The target was a cupredoxin-like domain-containing protein from Alicyclobacillus.

Target sequence: MPRWMAAAAVCLVCVFPANAEAAARTVEIQATDQGFVPANVIAMVDQPIHLHVVNKGTRVHQFSIPFYRIFSRNLGPGEVTDIEFAPWTQGRYEMASDPGGNMSPEFRGWFIVTDQK

Starting minibinder sequence: EEPLPFPLTPREEAFFRRYRGRKRKPPRPGEVKLIFPFRKGYYVLRTPRSVEEAERQLREFLEAYKESGETPPEDQRLAFFRFLKAALEDLYRQ

Predicted structure:
Amino acid sequence: MPRWMAAAAVCLVCVFPANAEAAARTVEIQATDQGFVPANVIAMVDQPIHLHVVNKGTRVHQFSIPFYRIFSRNLGPGEVTDIEFAPWTQGRYEMASDPGGNMSPEFRGWFIVTDQK
Amino acid sequence: EEPLPFPLTPREEAFFRRYRGRKRKPPRPGEVKLIFPFRKGYYVLRTPRSVEEAERQLREFLEAYKESGETPPEDQRLAFFRFLKAALEDLYRQ
């Protein structure tokens, strides 16, 4: 029996964050029609992070951080995506909305990984 | 082995062949989980450790759609394969 058959649309996302392993920091990112809010996200090397991305705009958006091999599905208005990982390399990395999947993003933000507390 | 519950396009079938026979590199640290919600559940796509694991996750993903009574939309299939491509290009880098 597939463990993933529980029905839930938008609210199912809350179940995933609640099941995250202890200590994962959750960062909320809004994809708006004008860009990401916040436009800059700070993370720590080797520290788990949970990205909870919500499309607050009226158009289709998407979330990606190509350096970390992160590419979400397209998000219609009000839709969410969740990503969990521990970044392994410090630096400044583009995060982007590329709903066309053609490496021509509609807007970008920064995912900044530091080794400082 | 059972047929897949939904057919693959020729491009999708060819996708896995490019990695077979290539030397796998040590995996980089960390696991990325990308969550695909359905009407009646969800699927958690995880960084594959081999092309064989990627194929296994594709079957699971499609079976989840079949069990949900949904047909996988093109944008979901695109996202799934973009994630796998990024992971496998790293894992089988020349």
């Amino acid at each position: 029996m597939p463990r993933w058959m529980a029905a839930a649309a938008v609210c199912l996302v809350c179940v995933f964050p609640a099941n995250a392993e202890a200590a994962a920091r959750t960062v909320e990112i809004q994809a708006t029609d004008q860009g990401f809010v916040p436009a800059n996200v700070i993370a720590m090397v080797d520290q788990p992070i949970h990205l909870h991305v919500v499309n607050k705009g009226t158009r289709v958006h998407q979330f990606s951080i190509p350096f970390y091999r992160i590419f979400s599905r397209n998000l219609g208005p009000g839709e969410v995506t969740d990503i969990e990982f521990a970044p392994w390399t410090q630096g400044r990395y583009e995060m982007a909305s590329d709903p066309g999947g053609n490496m021509s993003p509609e807007f970008r933000g920064w995912f900044i990984v530091t080794d400082q507390k | 082995e059972e047929p897949l519950p939904f057919p693959l396009t020729p491009r999708e079938e060819a996708f896995f062949r490019r990695y077979r026979g290539r030397k796998r590199k040590p995996p980089r640290p960390g696991e990325v989980k990308l969550i695909f919600p359905f009407r009646k559940g969800y699927y958690v796509l995880r960084t594959p450790r081999s092309v064989e694991e990627a194929e296994r996750q594709l079957r699971e993903f499609l079976e989840a759609y079949k069990e949900s009574g949904e047909t996988p939309p093109e944008d979901q299939r695109l996202a799934f394969f973009r994630f796998l491509k990024a992971a496998l290009e790293d894992l089988y880098r020349q």

All structures and outcomes described here were computed from models of the binding interface, not measured.

The first variant carried E31→M/K33→M, in the binder's first strand. Neither original residue had a known partner, because the starting design could not be placed reliably on the target. The variant underperformed in silico. It too lacked a reliable pose, so no contact explained the difference, and the starting design remained the parent.

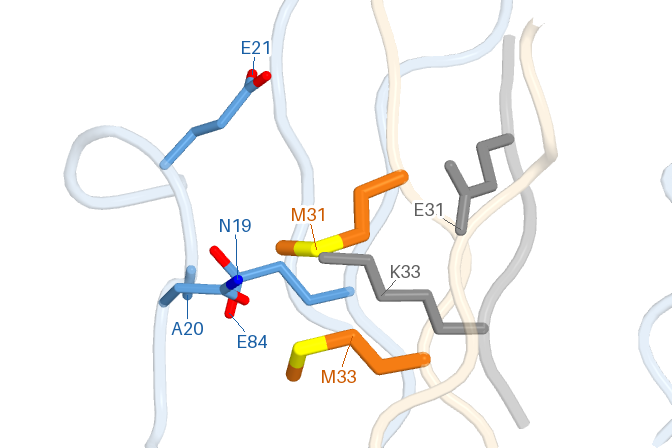
E31→M/K33→M near target N19, A20, E21 and E84, with old side chains gray, new ones orange and target residues blue. Here and below, any dashes link polar atoms that lie close in one sampled model; the text goes by what most predictions agree on, which may be fewer bonds.

I35→S put a small polar side chain in the same strand, where the isoleucine had no established contacts. The replacement was predicted to be harmful and was dropped. The binding mode stayed unresolved.

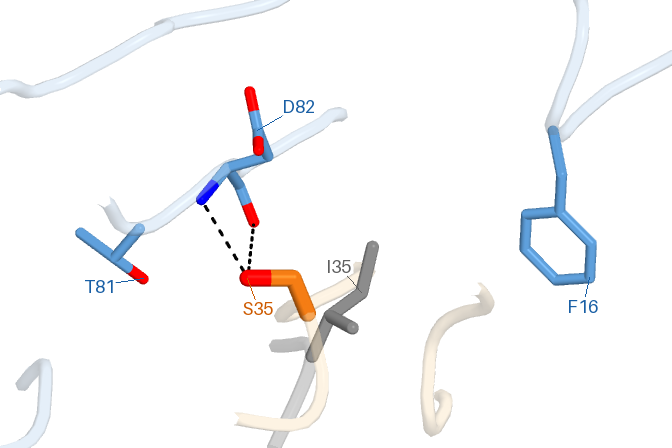
I35→S with target F16, T81 and D82.

D75→N/A87→G altered two residues of the binder's third helix, neither with a defined partner. By the model, this variant was less likely to bind than the parent. Glycine can destabilize a helix, but without a trustworthy pose neither replacement could be blamed.

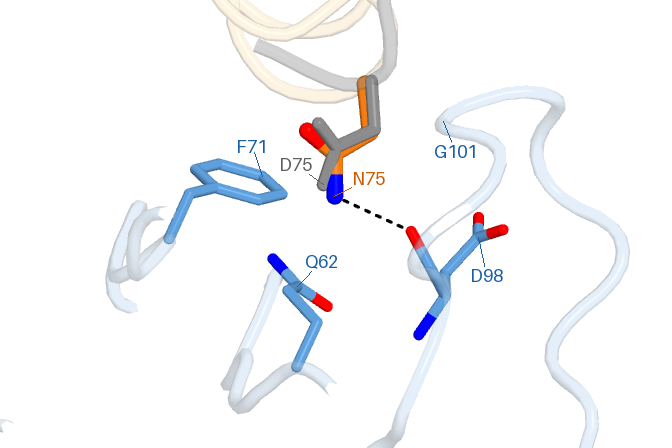
D75→N with target Q62, F71, D98 and G101, the parent superimposed on the variant's pose.

E31→D/R82→L shortened an acidic strand residue and removed a positive charge from the third helix, again at positions without assigned contacts. A weaker binder was expected, and the parent was kept. The uncertain structure offered no explanation.

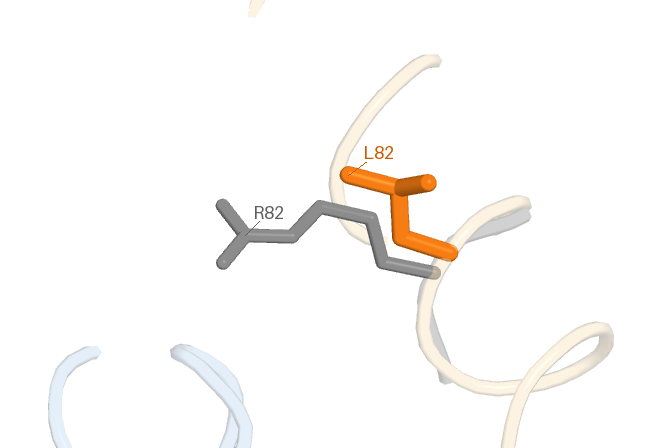
R82→L, the parent superimposed on the variant's pose, with no target residue near enough to draw.

L34→M/I35→S/F83→Q changed two strand residues and one in the third helix, none with known partners. This variant outperformed the parent by a wide margin in silico and took its place.

A defined interface now appeared. Binder M34 packed against target F71, S72 and I83. Binder S35 paired backbone to backbone with target D82 and also hydrogen-bonded to that backbone through its side chain, while binder Q83 bonded to the backbone of target R69 and F71. The binder apparently lay along a target strand, with polar side chains satisfying exposed backbone groups. Since I35→S had been unfavorable alone, the gain required at least one of its companions.

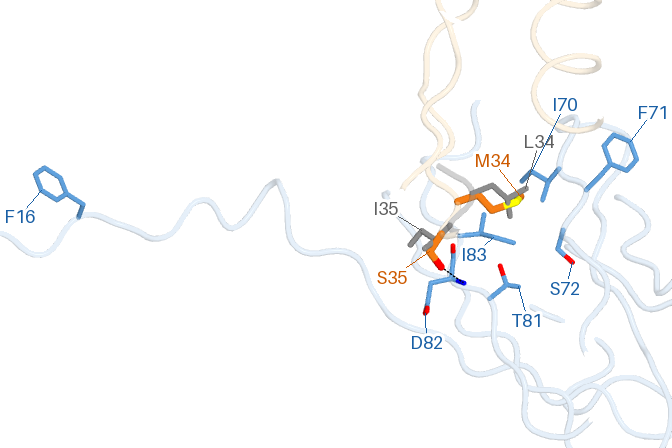
L34→M/I35→S with target F16, I70, F71, S72, T81, D82 and I83.

M34→E introduced a charge where the methionine touched target F71, S72 and I83. The variant was far less likely to bind, by the model, and was discarded. It no longer docked convincingly, probably because a carboxylate is costly to bury against phenylalanine and isoleucine.

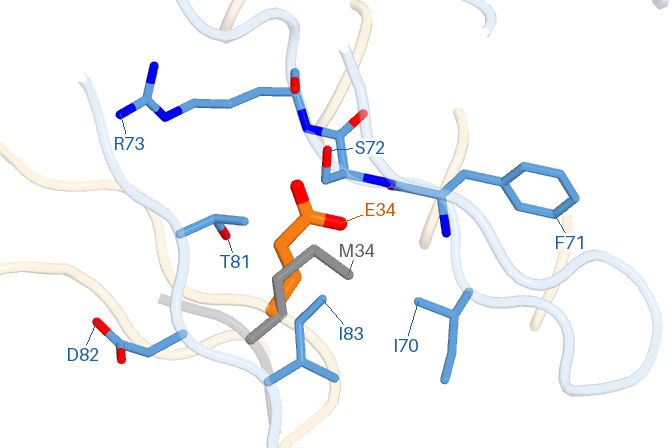
M34→E with target I70, F71, S72, R73 and T81 to I83, the variant superimposed on the parent's pose.

L78→R/A79→T changed neighbors in the third helix. The leucine had no consistent contact, and the alanine rested against target R73. The pair was predicted to be harmful and was not retained. In a shifted pose, binder T79 touched target F71, S72 and R73 and bonded to the S72 backbone, while binder R78 found no steady partner. The added contacts did not account for the decline.

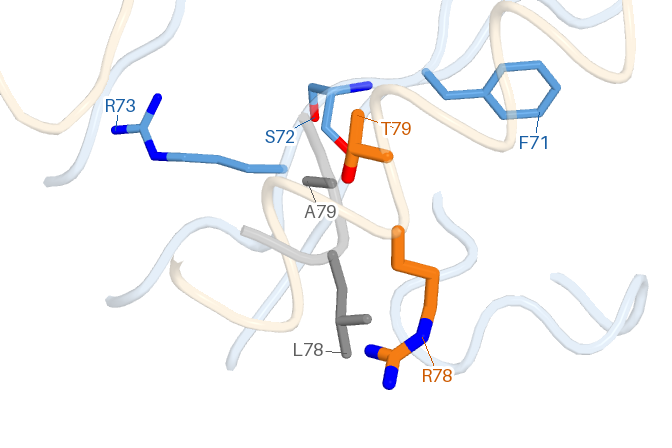
L78→R/A79→T with target F71, S72 and R73.

G30→Y placed an aromatic ring in a binder loop, where the glycine only grazed target W88. The replacement was predicted to be harmless but no improvement, so the parent stood. The tyrosine packed against target R69 and W88, and as the pose moved, binder Y42 reached target D82 and E84. However, binder V32, A79 and Q83 lost contacts with target F85, R73 and R69, respectively. Gains and losses may have cancelled.

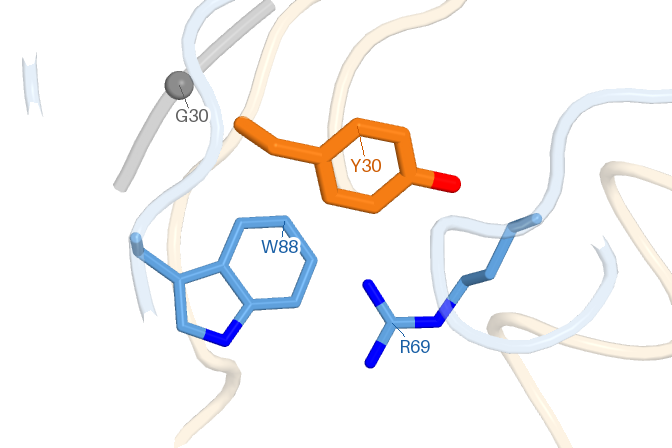
G30→Y with target R69 and W88.

G30→Y/A79→T combined replacements at the glycine beside target W88 and the alanine against target R73. This variant was expected to be a weaker binder and was set aside. Binder Y30 packed on target W88, and binder T79 again bonded to the target S72 backbone, but the pose shifted and binder Q83 and A86 lost contacts with target F71. Because the tyrosine alone had been neutral, threonine was the likely liability, its branched side chain perhaps fitting the helix face poorly.

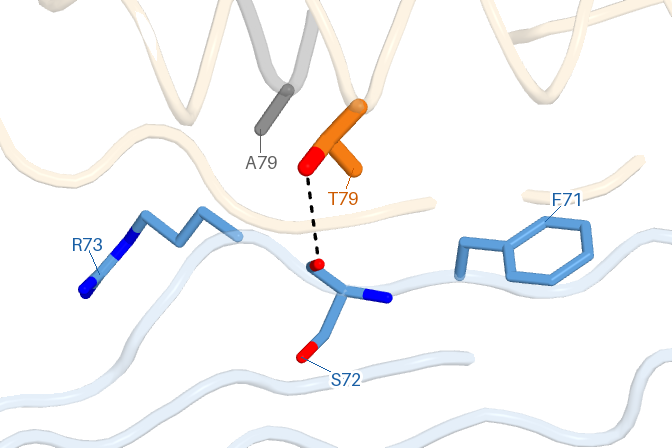
A79→T with target F71, S72 and R73.

In R28→M/E31→R/A79→M, the original arginine lay against target W88, the glutamate brushed target E84 and F85, and the alanine touched target R73. The variant underperformed severely in silico, leaving the parent in place. No reliable pose remained. Crowding at binder position 79 and loss of the arginine–tryptophan contact were both plausible causes.

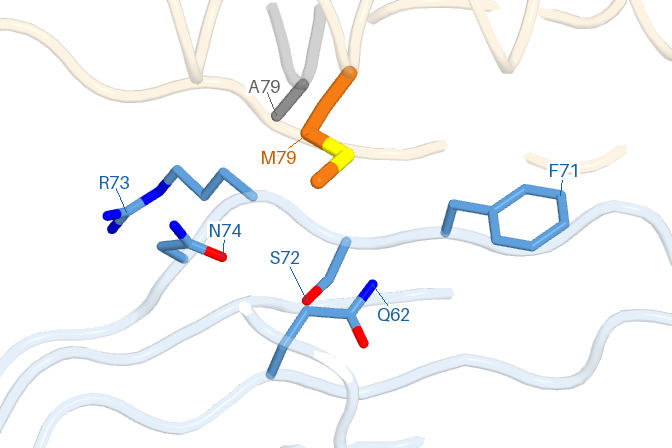
A79→M with target Q62, F71, S72, R73 and N74.

K33→R/M34→F/D90→E preserved each residue's general character. The lysine's backbone paired with target E84, the methionine packed on target F71, S72 and I83, and the aspartate formed a salt bridge with target R69. The model made this variant much less likely to bind, and it was rejected. Its placement became uncertain. All three side chains had grown, suggesting a poor steric fit at one or more sites.

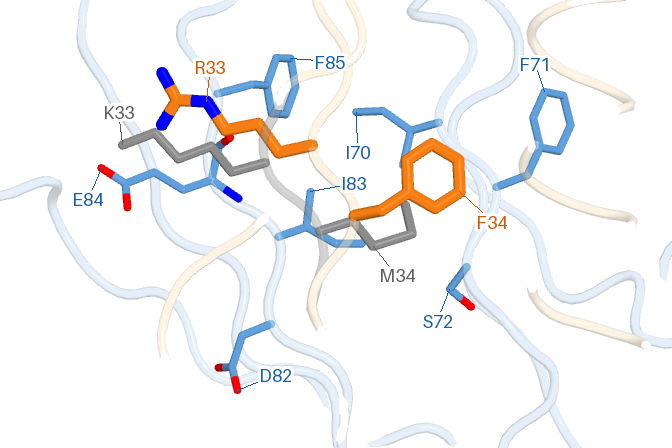
K33→R/M34→F with target I70 to S72 and D82 to F85.

L78→R was then tested alone, replacing a leucine with no steady target partner. It underperformed in silico and was not kept. The arginine also stayed clear of the target, yet the pose moved. Binder S35 and Y42 gained packing on target D82, and binder T47 bonded to target R69, while binder M34 and Q83 lost contacts with target F71 and binder A79 left target R73. The effect was presumably indirect, perhaps through the seating of the helix.

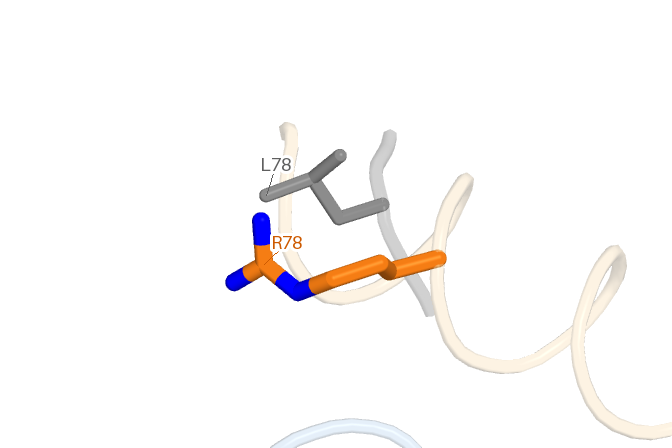
L78→R, with no target residue near enough to draw.

R28→L/S35→Y/A86→R replaced the arginine on target W88, the serine bonded to target D82 and the alanine against target F71. A much weaker binder was expected, so the parent was retained. The defined binding mode disappeared. Large side chains may have crowded the two sites that had held small ones, although no replacement was isolated.

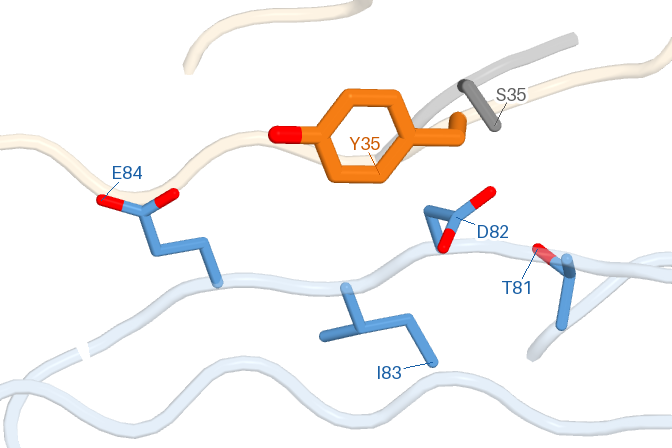
S35→Y with target T81, D82, I83 and E84, the variant superimposed on the parent's pose.

P29→V/E31→Y/A86→G changed a proline that skimmed target W88, a glutamate that skimmed target E84 and F85, and the alanine on target F71. Together they were predicted to be harmful and were dropped. Binder V29 had no steady contact, binder Y31 only grazed target F85, and the backbone of binder G86 bonded to target R69. In the altered pose, binder D75 and R82 reached target N74 and D98, while binder A79 left target R73. Added flexibility in the loop and helix may have outweighed these gains.

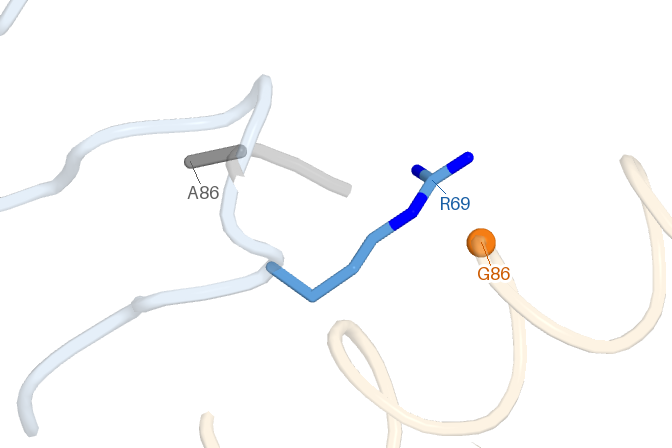
A86→G with target R69, the parent superimposed on the variant's pose.

K33→A/P37→V/Q76→K altered the lysine paired with target E84, a loop proline packed on target R73, and a helix glutamine at the edge of that arginine. The variant fell far behind the parent in silico and was discarded. It could not be docked reliably. Losing the lysine side chain, loosening the loop or placing a positive charge near target R73 could each have contributed.

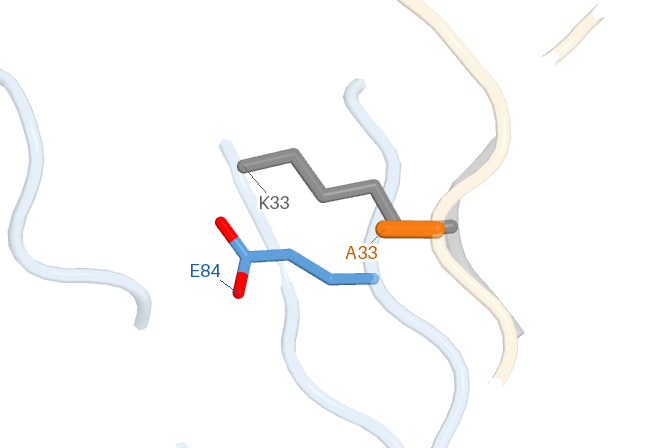
K33→A with target E84, the variant superimposed on the parent's pose.

G30→Y/V32→I paired the loop replacement beside target W88 with a slight enlargement of a strand valine that packed on target I70 and F85. This variant was expected to be a much stronger binder and became the parent.

Binder Y30 packed on target R69 and W88 and now also hydrogen-bonded to R69, while binder I32 kept the valine's partners. The pose shifted, adding a bond from binder R28 to the target W88 backbone and packing of binder K33 and S35 on target E84 and D82. Binder M34 and Q83 lost contacts with target F71, and binder A79 with target R73. As tyrosine alone had been neutral, isoleucine made the difference in this background, possibly by filling the hydrophobic site better and positioning the ring. It was not tested without the tyrosine.

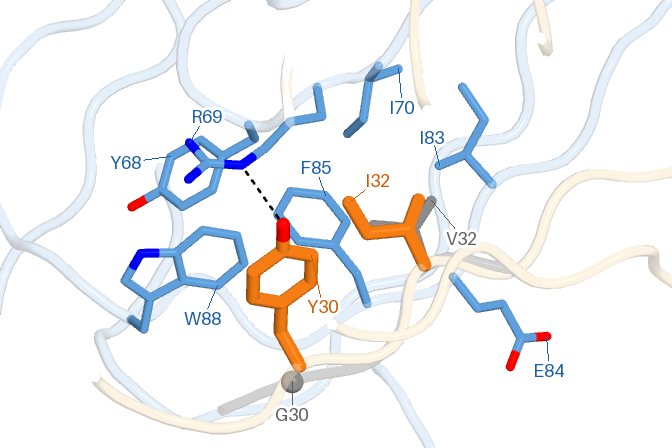
G30→Y/V32→I with target Y68, R69, I70, I83, E84, F85 and W88.

F36→Y added a hydroxyl to a binder loop residue with no consistent target contact. The replacement was predicted to be helpful and was carried forward. The tyrosine only brushed target R73, but binder M34 and Q83 regained their contacts with target F71, and the binder S35 backbone bonded to target T81. Binder R28 lost its bond to target W88, and binder L45 and Q83 lost contacts with target R69. The benefit probably came from a subtle reseating of neighboring residues.

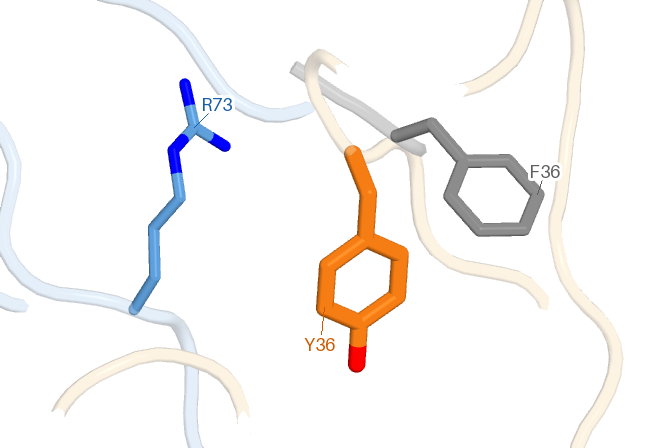
F36→Y with target R73.

K33→M removed the charge from a lysine that packed on target E84 and paired with its backbone. By the model, the variant was far less likely to bind, and the parent was kept. The pose became unreliable. Methionine can make the same backbone bonds, so the side chain evidently mattered, perhaps through attraction to the target's glutamate, although no salt bridge had been identified.

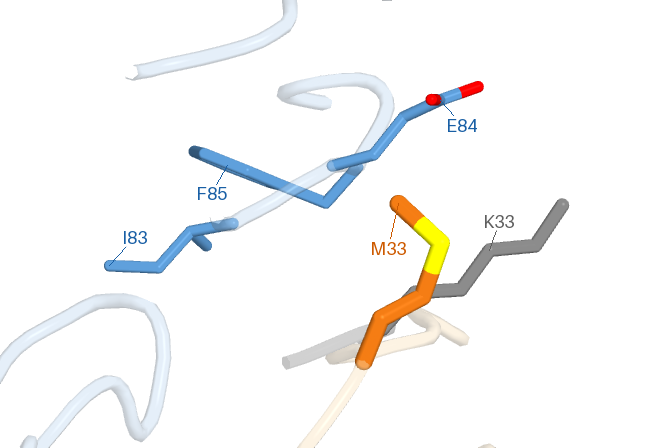
K33→M with target I83, E84 and F85, the variant superimposed on the parent's pose.

The best design overall carried G30→Y/V32→I/L34→M/I35→S/F36→Y/F83→Q. It had a confidently modelled interface and far outperformed the starting design in silico.

Final sequence: EEPLPFPLTPREEAFFRRYRGRKRKPPRPYEIKMSYPFRKGYYVLRTPRSVEEAERQLREFLEAYKESGETPPEDQRLAFFRQLKAALEDLYRQ

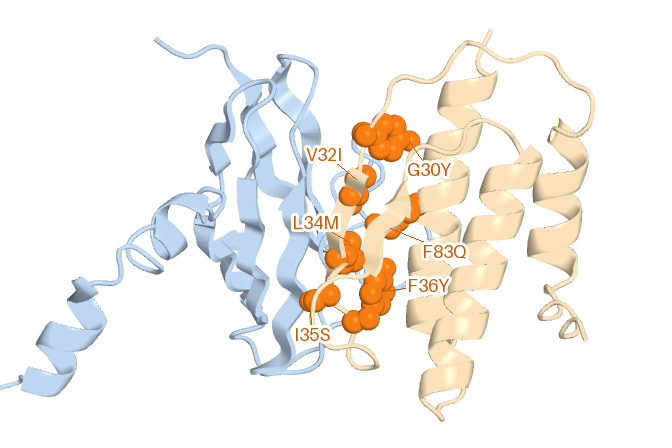
The final complex, with the target pale blue, the binder pale orange and side chains that differ from the start as orange spheres.

The predictions favored a binder strand paired with target T81 to E84. Along it, they favored isoleucine at binder position 32 against target R69 and I70, lysine at 33 beside target E84, hydrophobic methionine at 34 against target F71, S72 and I83, and a small hydroxyl side chain at 35 for target T81 and D82. In the loops, binder R28 and Y30 covered target W88, with Y30 also bonding to target R69. Binder P37 met target R73, Y42 met target D82 and E84, and tyrosine was preferred to phenylalanine at 36.

The binder's third helix supplied the other half, with small alanines at 79 and 86 near target F71 and R69, and glutamine at 83 for the target F71 backbone. Binder D75 and Q76 met target N74 and R73, while binder R82 and D90 formed salt bridges with target D98 and R69.

The clearest things to avoid, by the model, were a negative charge at binder position 34, methionine in place of lysine at 33 and arginine at 78. Larger residues at 79 also appeared unfavorable, as did bulk at 35 or 86, though the latter evidence came only from combined replacements.